# Reshaping a minibinder against a Streptomyces protein

The starting design is a 79-residue minibinder that rests its first helix against the target and pairs its first strand with a target strand. The target is an alpha fucosidase A-like C-terminal domain-containing protein from Streptomyces.

Target sequence: MTEWLLQSQHDELHLLPALPSQLPDGSVRGLLARGGFEVDISWRGGALGEARLTARAGGPARLRTAKEVRVTSGDAPVPTTRPEPGVTAFTANAGATYLVRPA

Starting binder: SPHDEEDDEEDLLELLELLRLLFIILYKNMKRHNSSSRVTLELTVSPSIFEIARRIFERFDIPFKREGNSLIIIFRPPQ

Predicted starting complex, target first:
Amino acid sequence: MTEWLLQSQHDELHLLPALPSQLPDGSVRGLLARGGFEVDISWRGGALGEARLTARAGGPARLRTAKEVRVTSGDAPVPTTRPEPGVTAFTANAGATYLVRPA
Amino acid sequence: SPHDEEDDEEDLLELLELLRLLFIILYKNMKRHNSSSRVTLELTVSPSIFEIARRIFERFDIPFKREGNSLIIIFRPPQ
């Protein structure tokens, strides 16, 4: 079994797989994800700047990113785990907003 | 026999392909989640890239706005 579990559809947010040099800076707002998450993402210099997750329903969150990230809510750290390489997991409370930034 | 290769043409085509893929991904996201909300994409581009993108979006009737050096594209829920 190959590790590129890329053959399987993960219920996870894969942020910014790659950007061409013509689009080094930008943002997207209003994306929806499974589990009732609203997602806004910004990038700068071709890399993740910040992501904002708003949990409408609450529950588990899984983030796939190129580099390690830190998660905060209300300026406080959120406990996270790394169940797989490149994946950061935490439990979201309904109605809460989470900021995701490079570690 | 051209002595120039179109590096600017290759960059333009890459941008178009990226925008096409982004449109497809965002459209599918809105449909999959039965979204009634708009998705807003904001890209900071150089003035030369902005002018090229503007002509393309106008030719294909893709709605967009300009705010300074930012190209703003608004995707409405599909019907």

On the binder's strand, Thr40, Glu42 and Thr44 form backbone-to-backbone hydrogen bonds with target Arg29, Ser27 and Asp25, respectively. On its helix, Leu18 lies against target Pro20 and Leu23, while Asn29 and His33 hydrogen-bond to the backbone of target Leu32. All structures and binding changes here are computational predictions, untested by experiment.

Each variant carries binder mutations made on the current lead, which is initially the starting design.

## Threonine in place of Val39

With threonine at position 39, computed binding goes down. The strand's valine only grazes target residues Val28 through Leu31. Threonine adds a hydrogen bond to the backbone of target Gly30, but this may not repay the cost of putting a hydroxyl near nonpolar side chains.

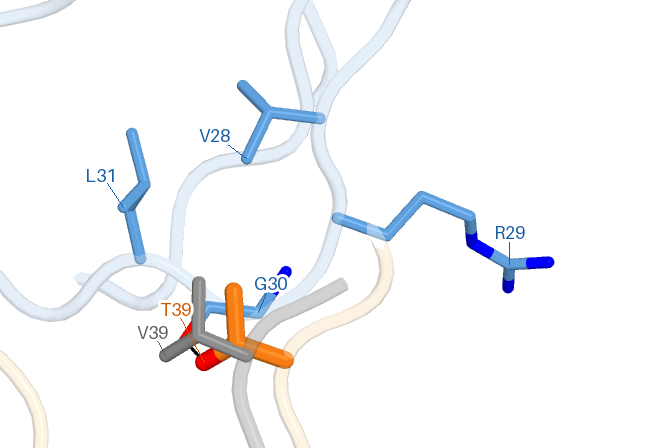
Binder Val39 (old side chain, gray) and its threonine replacement (new, orange) beside target Val28, Arg29, Gly30 and Leu31 (blue). In every panel, a dashed line is a polar contact in that particular model; the text follows the consensus of the predictions, so the two can differ.

## Asparagine in place of Asp11

Asparagine here leaves predicted binding about the same and is not kept. Neither residue makes a lasting contact with the target, so the charge at this helix position appears unimportant.

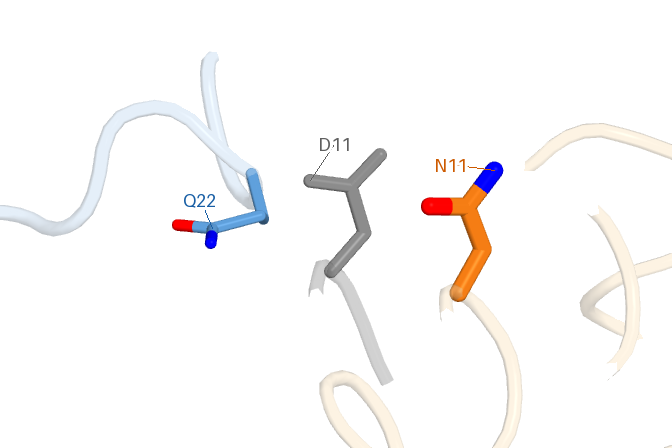
Asparagine in place of binder Asp11, with target Gln22.

## Threonine in place of Leu41

This mutation is predicted to weaken binding greatly. Leu41 sits on the strand, lightly touching target Ser27, Val28 and Trp43, and the variant cannot be placed reliably on the target. The smaller, more polar threonine may remove hydrophobic support for the interface or the binder's own fold.

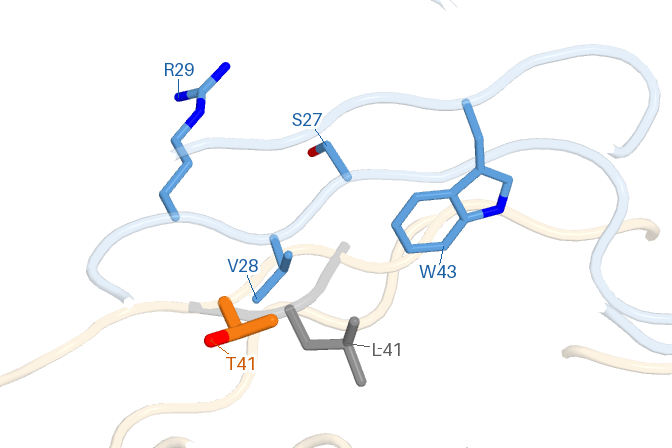
Threonine in place of binder Leu41, overlaid on the lead's pose near target Ser27, Val28, Arg29 and Trp43.

## Aspartate in place of Leu18, glutamine in place of Glu42

Together these leave computed binding essentially unchanged, and neither is kept. On the helix, Asp18 still meets target Pro20 but loses Leu23, while binder Leu15 gains a possibly compensating contact with target Gln22. On the strand, Gln42 preserves the backbone bond to target Ser27.

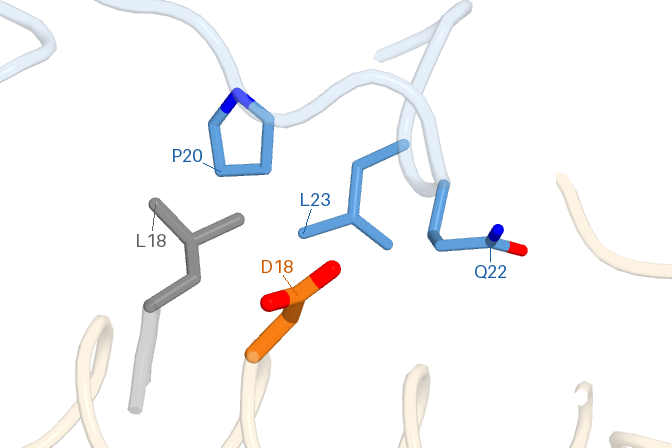
Aspartate in place of binder Leu18, with target Pro20, Gln22 and Leu23.

## Leucine in place of His33, asparagine in place of Leu43

With this pair the modelled interaction gets much weaker, and no dependable bound arrangement emerges. Leucine cannot reproduce the histidine's hydrogen bond to target Leu32, and asparagine puts a polar group where the strand met target Leu23. Either change could be responsible.

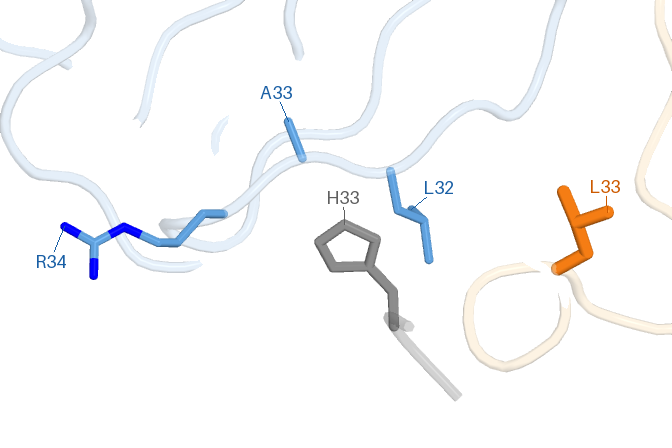
Leucine in place of binder His33, overlaid on the lead's pose beside target Leu32, Ala33 and Arg34.

## Arginine in place of Leu21, isoleucine in place of Leu26

These helix mutations are predicted to boost binding greatly, and the variant becomes the current lead. Leu21 had no stable target contact, whereas Arg21 lies against target Trp4. Arginine's long chain and flat, charged tip generally suit an aromatic ring.

Ile26 gives up the leucine's faint contacts with target Val28 and Leu31. Elsewhere, binder Glu14 gains a hydrogen bond to target Gln22, and binder Thr40 settles against target Arg29. The tryptophan contact is a plausible cause, but neither mutation is tested alone.

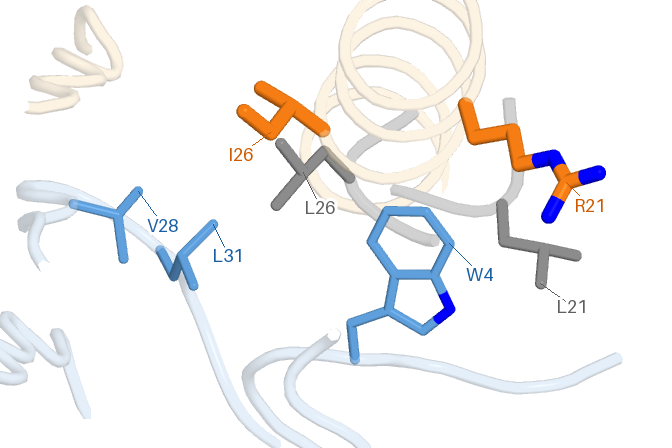
Arginine in place of binder Leu21 and isoleucine in place of Leu26, with target Trp4, Val28 and Leu31.

## Arginine in place of Ser35

Arginine at this loop position is computed to be unfavorable. Serine brushes target Leu32, while arginine finds no steady partner. So small a contact change does not readily explain the result.

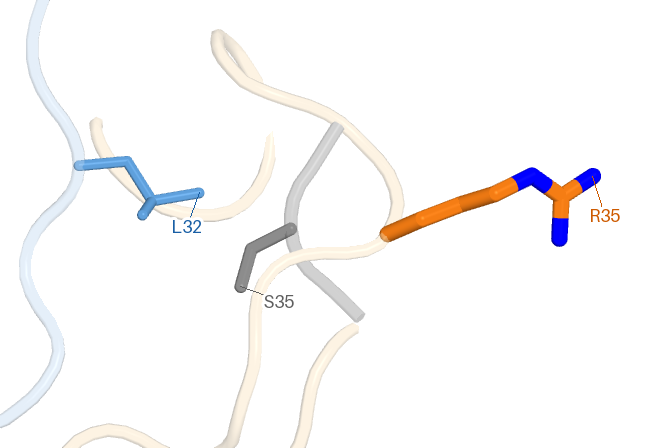
Arginine in place of binder Ser35, with target Leu32.

## Histidine in place of Glu14, arginine in place of Ser35, isoleucine in place of Thr40

Computed binding goes down with these three mutations. His14 loses the helix's hydrogen bond to target Gln22, and Arg35 again lacks a partner. Ile40 keeps the backbone bond to target Arg29 but no longer packs against it. Binder Leu15 gains contact with target Leu23, apparently too little to compensate.

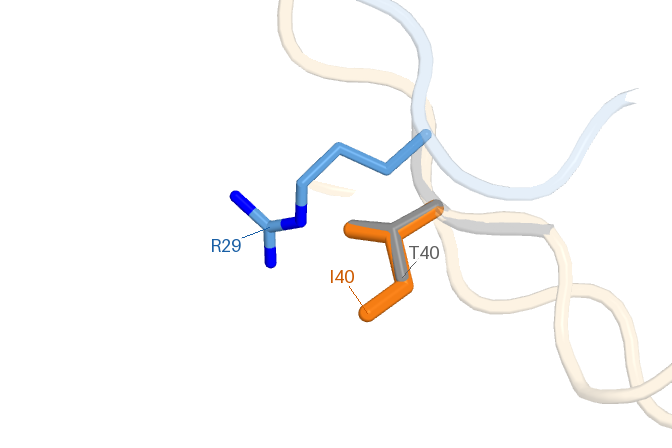
Isoleucine in place of binder Thr40, with target Arg29.

## Glutamate in place of Arg38, arginine in place of Leu41, methionine in place of Glu42

This combination is predicted to diminish binding sharply, leaving the binder's placement uncertain. In the lead, loop residue Arg38 skims target Arg29 and Gly30, and Glu42 pairs with target Ser27. A charge at position 41, near target Val28 and Trp43, is a reasonable suspect given the threonine result there, though the effects cannot be separated.

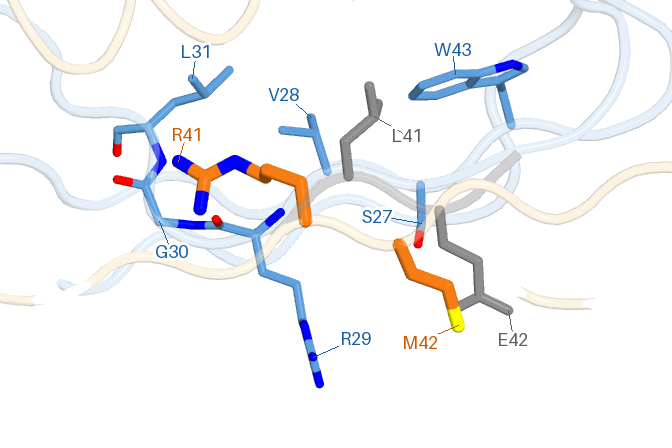
Arginine in place of binder Leu41 and methionine in place of Glu42, overlaid on the lead's pose near target Ser27, Val28 and Trp43.

## Glutamate in place of Ile25

With glutamate at this helix position the modelled interaction gets stronger, and the mutation is carried forward. Isoleucine contacted only target Trp4. Glutamate fits against target Glu3, Trp4 and Leu5 and hydrogen-bonds to the backbone of Trp4, Leu5 and Leu6. A carboxylate can accept bonds from several backbone NH groups at once, which probably explains why it suits this target loop.

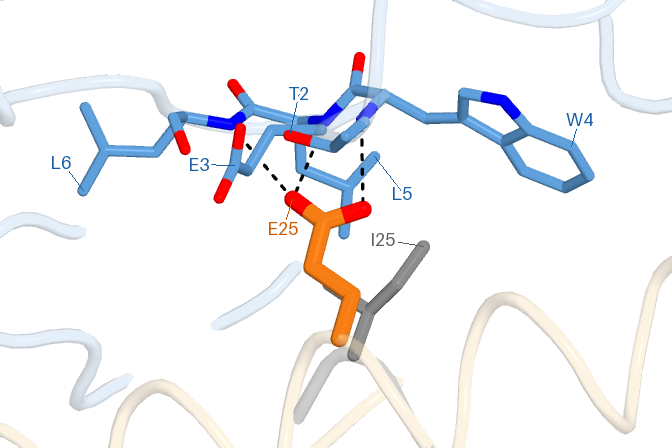
Glutamate in place of binder Ile25, with target Glu3, Trp4, Leu5 and Leu6.

## Phenylalanine in place of Asn29

Phenylalanine here is predicted to weaken binding. Asparagine touches target Leu31 and hydrogen-bonds to the backbone of Leu32. The ring reaches target Met1, Leu6, Leu31, Leu32 and Ala33, but cannot make that bond.

Along the helix, binder Glu25 gains contact with target Met1 but loses its Glu3 contact and its bond to Trp4, and binder Leu22 loses target Leu23. Broader packing seems a poor exchange for well-placed hydrogen bonds.

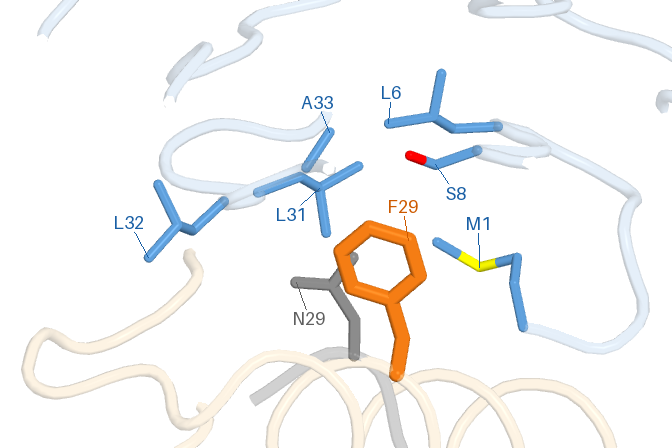
Phenylalanine in place of binder Asn29, with target Met1, Leu6, Leu31, Leu32 and Ala33.

## Glutamine in place of Glu42

Alone, this mutation is computed to be neutral and is not kept. The strand's bond to target Ser27 persists, as expected for an interaction between backbones.

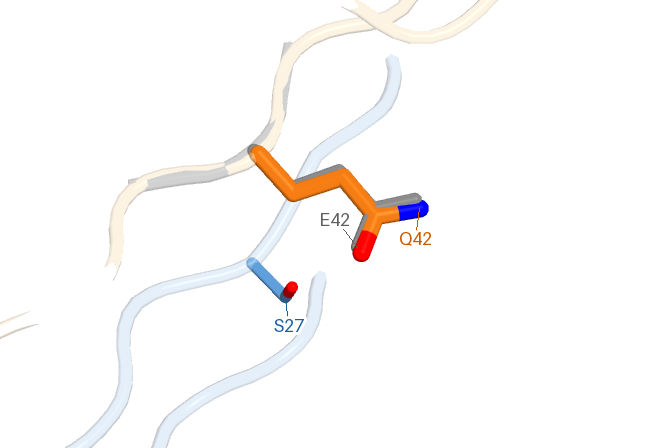
Glutamine in place of binder Glu42, with target Ser27.

## Lysine in place of Glu25, leucine in place of Asn29, aspartate in place of Leu43

Computed binding goes down steeply with this trio, and no reliable complex is predicted. Lysine reverses the charge facing the backbone of target Trp4 through Leu6, leucine cannot replace the bond to target Leu32, and aspartate puts a charge where the strand met target Leu23. Any of these could contribute.

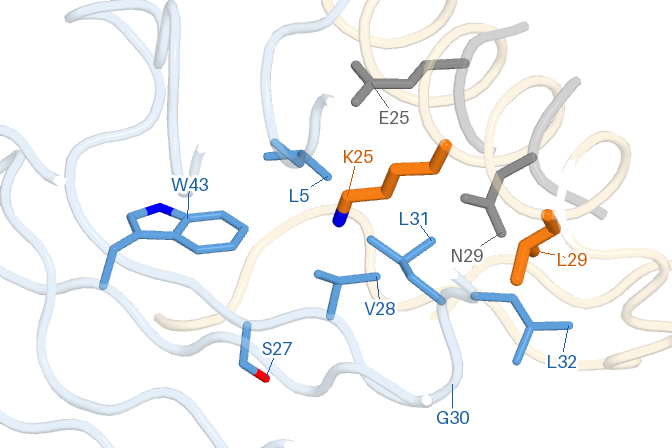
Lysine in place of binder Glu25 and leucine in place of Asn29, overlaid on the lead's pose with target Leu5, Val28, Leu31 and Leu32.

## Isoleucine in place of Leu15 and Leu19, phenylalanine in place of Leu22

These helix mutations are predicted to strengthen binding, and all three enter the current lead. Positions 15 and 19 had no persistent contacts. Now Ile15 rests on target Gln22 and Leu23, and Ile19 just reaches Leu23. Phe22 keeps the leucine's contacts with target Trp4, Leu5 and Leu23 and adds Pro20. Together, the new shapes probably fit this largely nonpolar patch more closely.

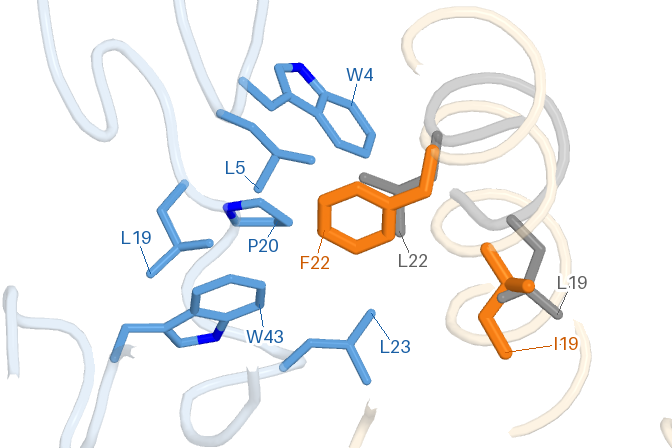
Phenylalanine in place of binder Leu22 and isoleucine in place of Leu19, with target Trp4, Leu5, Pro20 and Leu23.

## Phenylalanine in place of His33

The modelled interaction holds steady with phenylalanine, so histidine stays. Both rings lie against target Leu32, Ala33 and Arg34. The hydrogen bond to Leu32 disappears, while binder Ile24 gains contact with target Met1. That bond seems dispensable when an aromatic ring preserves the packing.

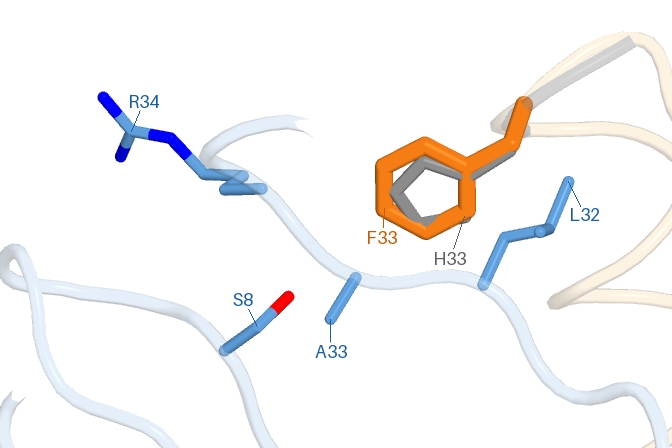
Phenylalanine in place of binder His33, with target Leu32, Ala33 and Arg34.

## Arginine in place of Ser35, isoleucine in place of Thr40

This pair is computed to be strongly unfavorable. Arg35 now presses against target Leu32 and Arg56, bringing two positive charges close, while Ile40 retains the backbone bond to target Arg29. Binder Ser37 and Leu41 gain contacts, but on the helix Leu18 loses target Gln22 and Leu23, and Arg21 loses target Trp4. Repulsion and poorer helix packing may both matter.

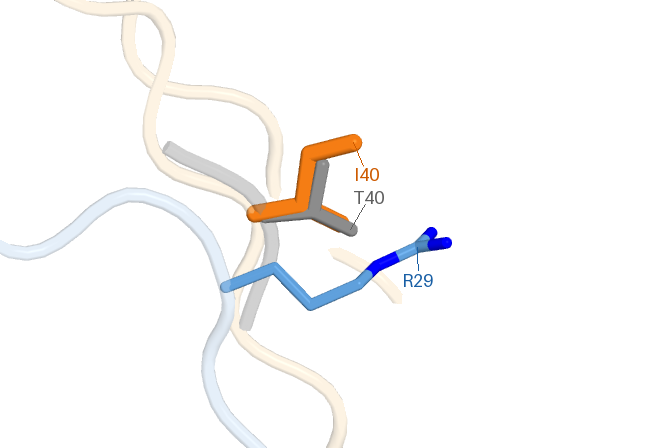
Isoleucine in place of binder Thr40, beside target Arg29.

## Isoleucine in place of Thr40

By itself, isoleucine leaves computed binding about level and is not adopted. The backbone bond to target Arg29 survives. This points to Arg35, alone or in combination, as the source of the preceding loss.

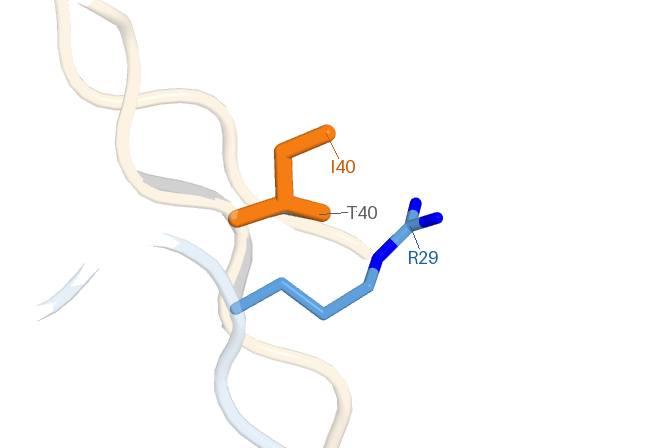
Target Arg29 and isoleucine in place of binder Thr40.

## Phenylalanine in place of Glu25

This mutation is predicted to diminish binding. The ring contacts target Leu6 and Leu31 but forfeits the hydrogen bonds to the backbone of Trp4 through Leu6. Binder Phe22 also loses target Pro20. As with the original isoleucine, a nonpolar side chain appears less suitable here than a hydrogen-bond acceptor.

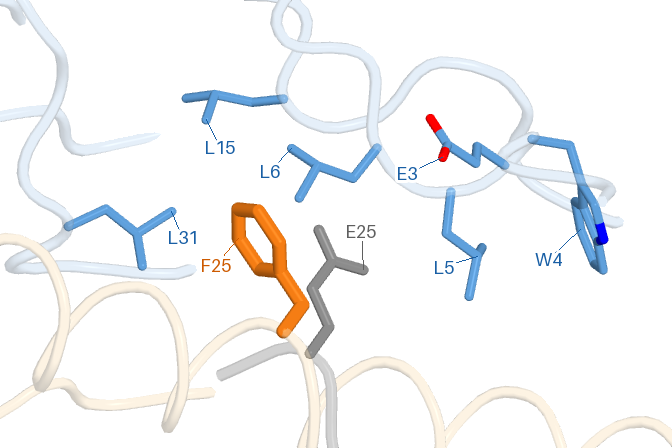
Phenylalanine in place of binder Glu25, with target Trp4, Leu5, Leu6 and Leu31.

## Leucine in place of Pro2, arginine in place of Ser35, isoleucine in place of Thr40

With these mutations the modelled interaction gets far weaker. Loop position 2 has no stable target contact either way, and Ile40 keeps its backbone bond. Arg35 again approaches target Arg56, suggesting repulsion. Despite new helix contacts with target Met1, Thr2 and Val28, binder Arg21 loses target Trp4, and binder Phe22 loses target Pro20 and Leu23.

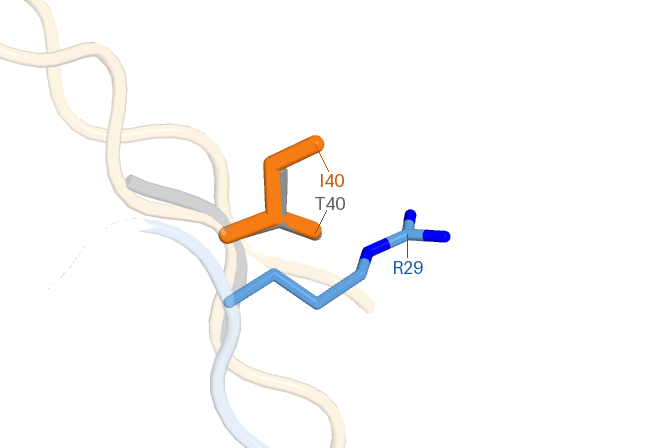
Isoleucine in place of binder Thr40, shown with target Arg29.

## What this target wants from a binder

The best design overall carries Ile15, Ile19, Arg21, Phe22, Glu25 and Ile26. Its predicted binding is far stronger than that of the starting design, and its interface is modelled with confidence.

Final binder: SPHDEEDDEEDLLEILELIRRFFIEIYKNMKRHNSSSRVTLELTVSPSIFEIARRIFERFDIPFKREGNSLIIIFRPPQ

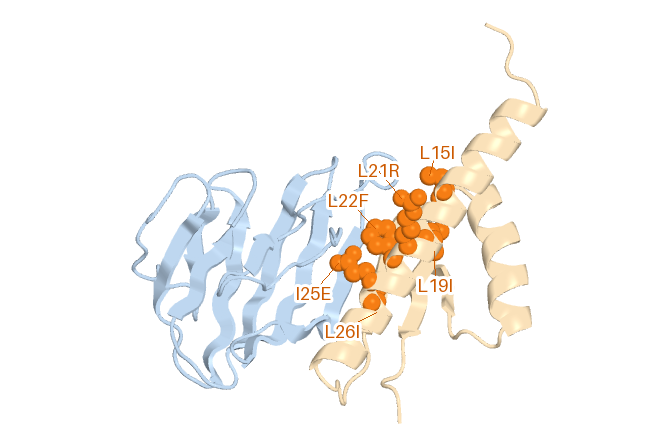
The final complex, with the target pale blue, the binder pale orange and side chains that differ from the start as orange spheres.

The predictions favor a helix that covers target Trp4, Leu5, Pro20 and Leu23 with nonpolar side chains, here Ile15, Leu18 and Phe22, with Arg21 alongside the tryptophan. They also favor polar groups that meet the target's backbone: Glu25 for target Trp4 through Leu6, and Asn29 for target Leu32. Binder position 33 accepts histidine or phenylalanine. In the final model, binder Glu14 hydrogen-bonds to target Gln22 and binder Arg32 forms a salt bridge with target Glu3, though neither is tested alone.

On the binder's strand, positions 40, 42 and 44 pair through the backbone, and the first two tolerate the single substitutions tried. The predictions favor keeping Val39 and Leu41 hydrophobic, and probably Leu43, which is changed only in combinations. They disfavor arginine at binder position 35, which can approach target Arg56, and trading the hydrogen bonds at positions 25 and 29 for aromatic bulk.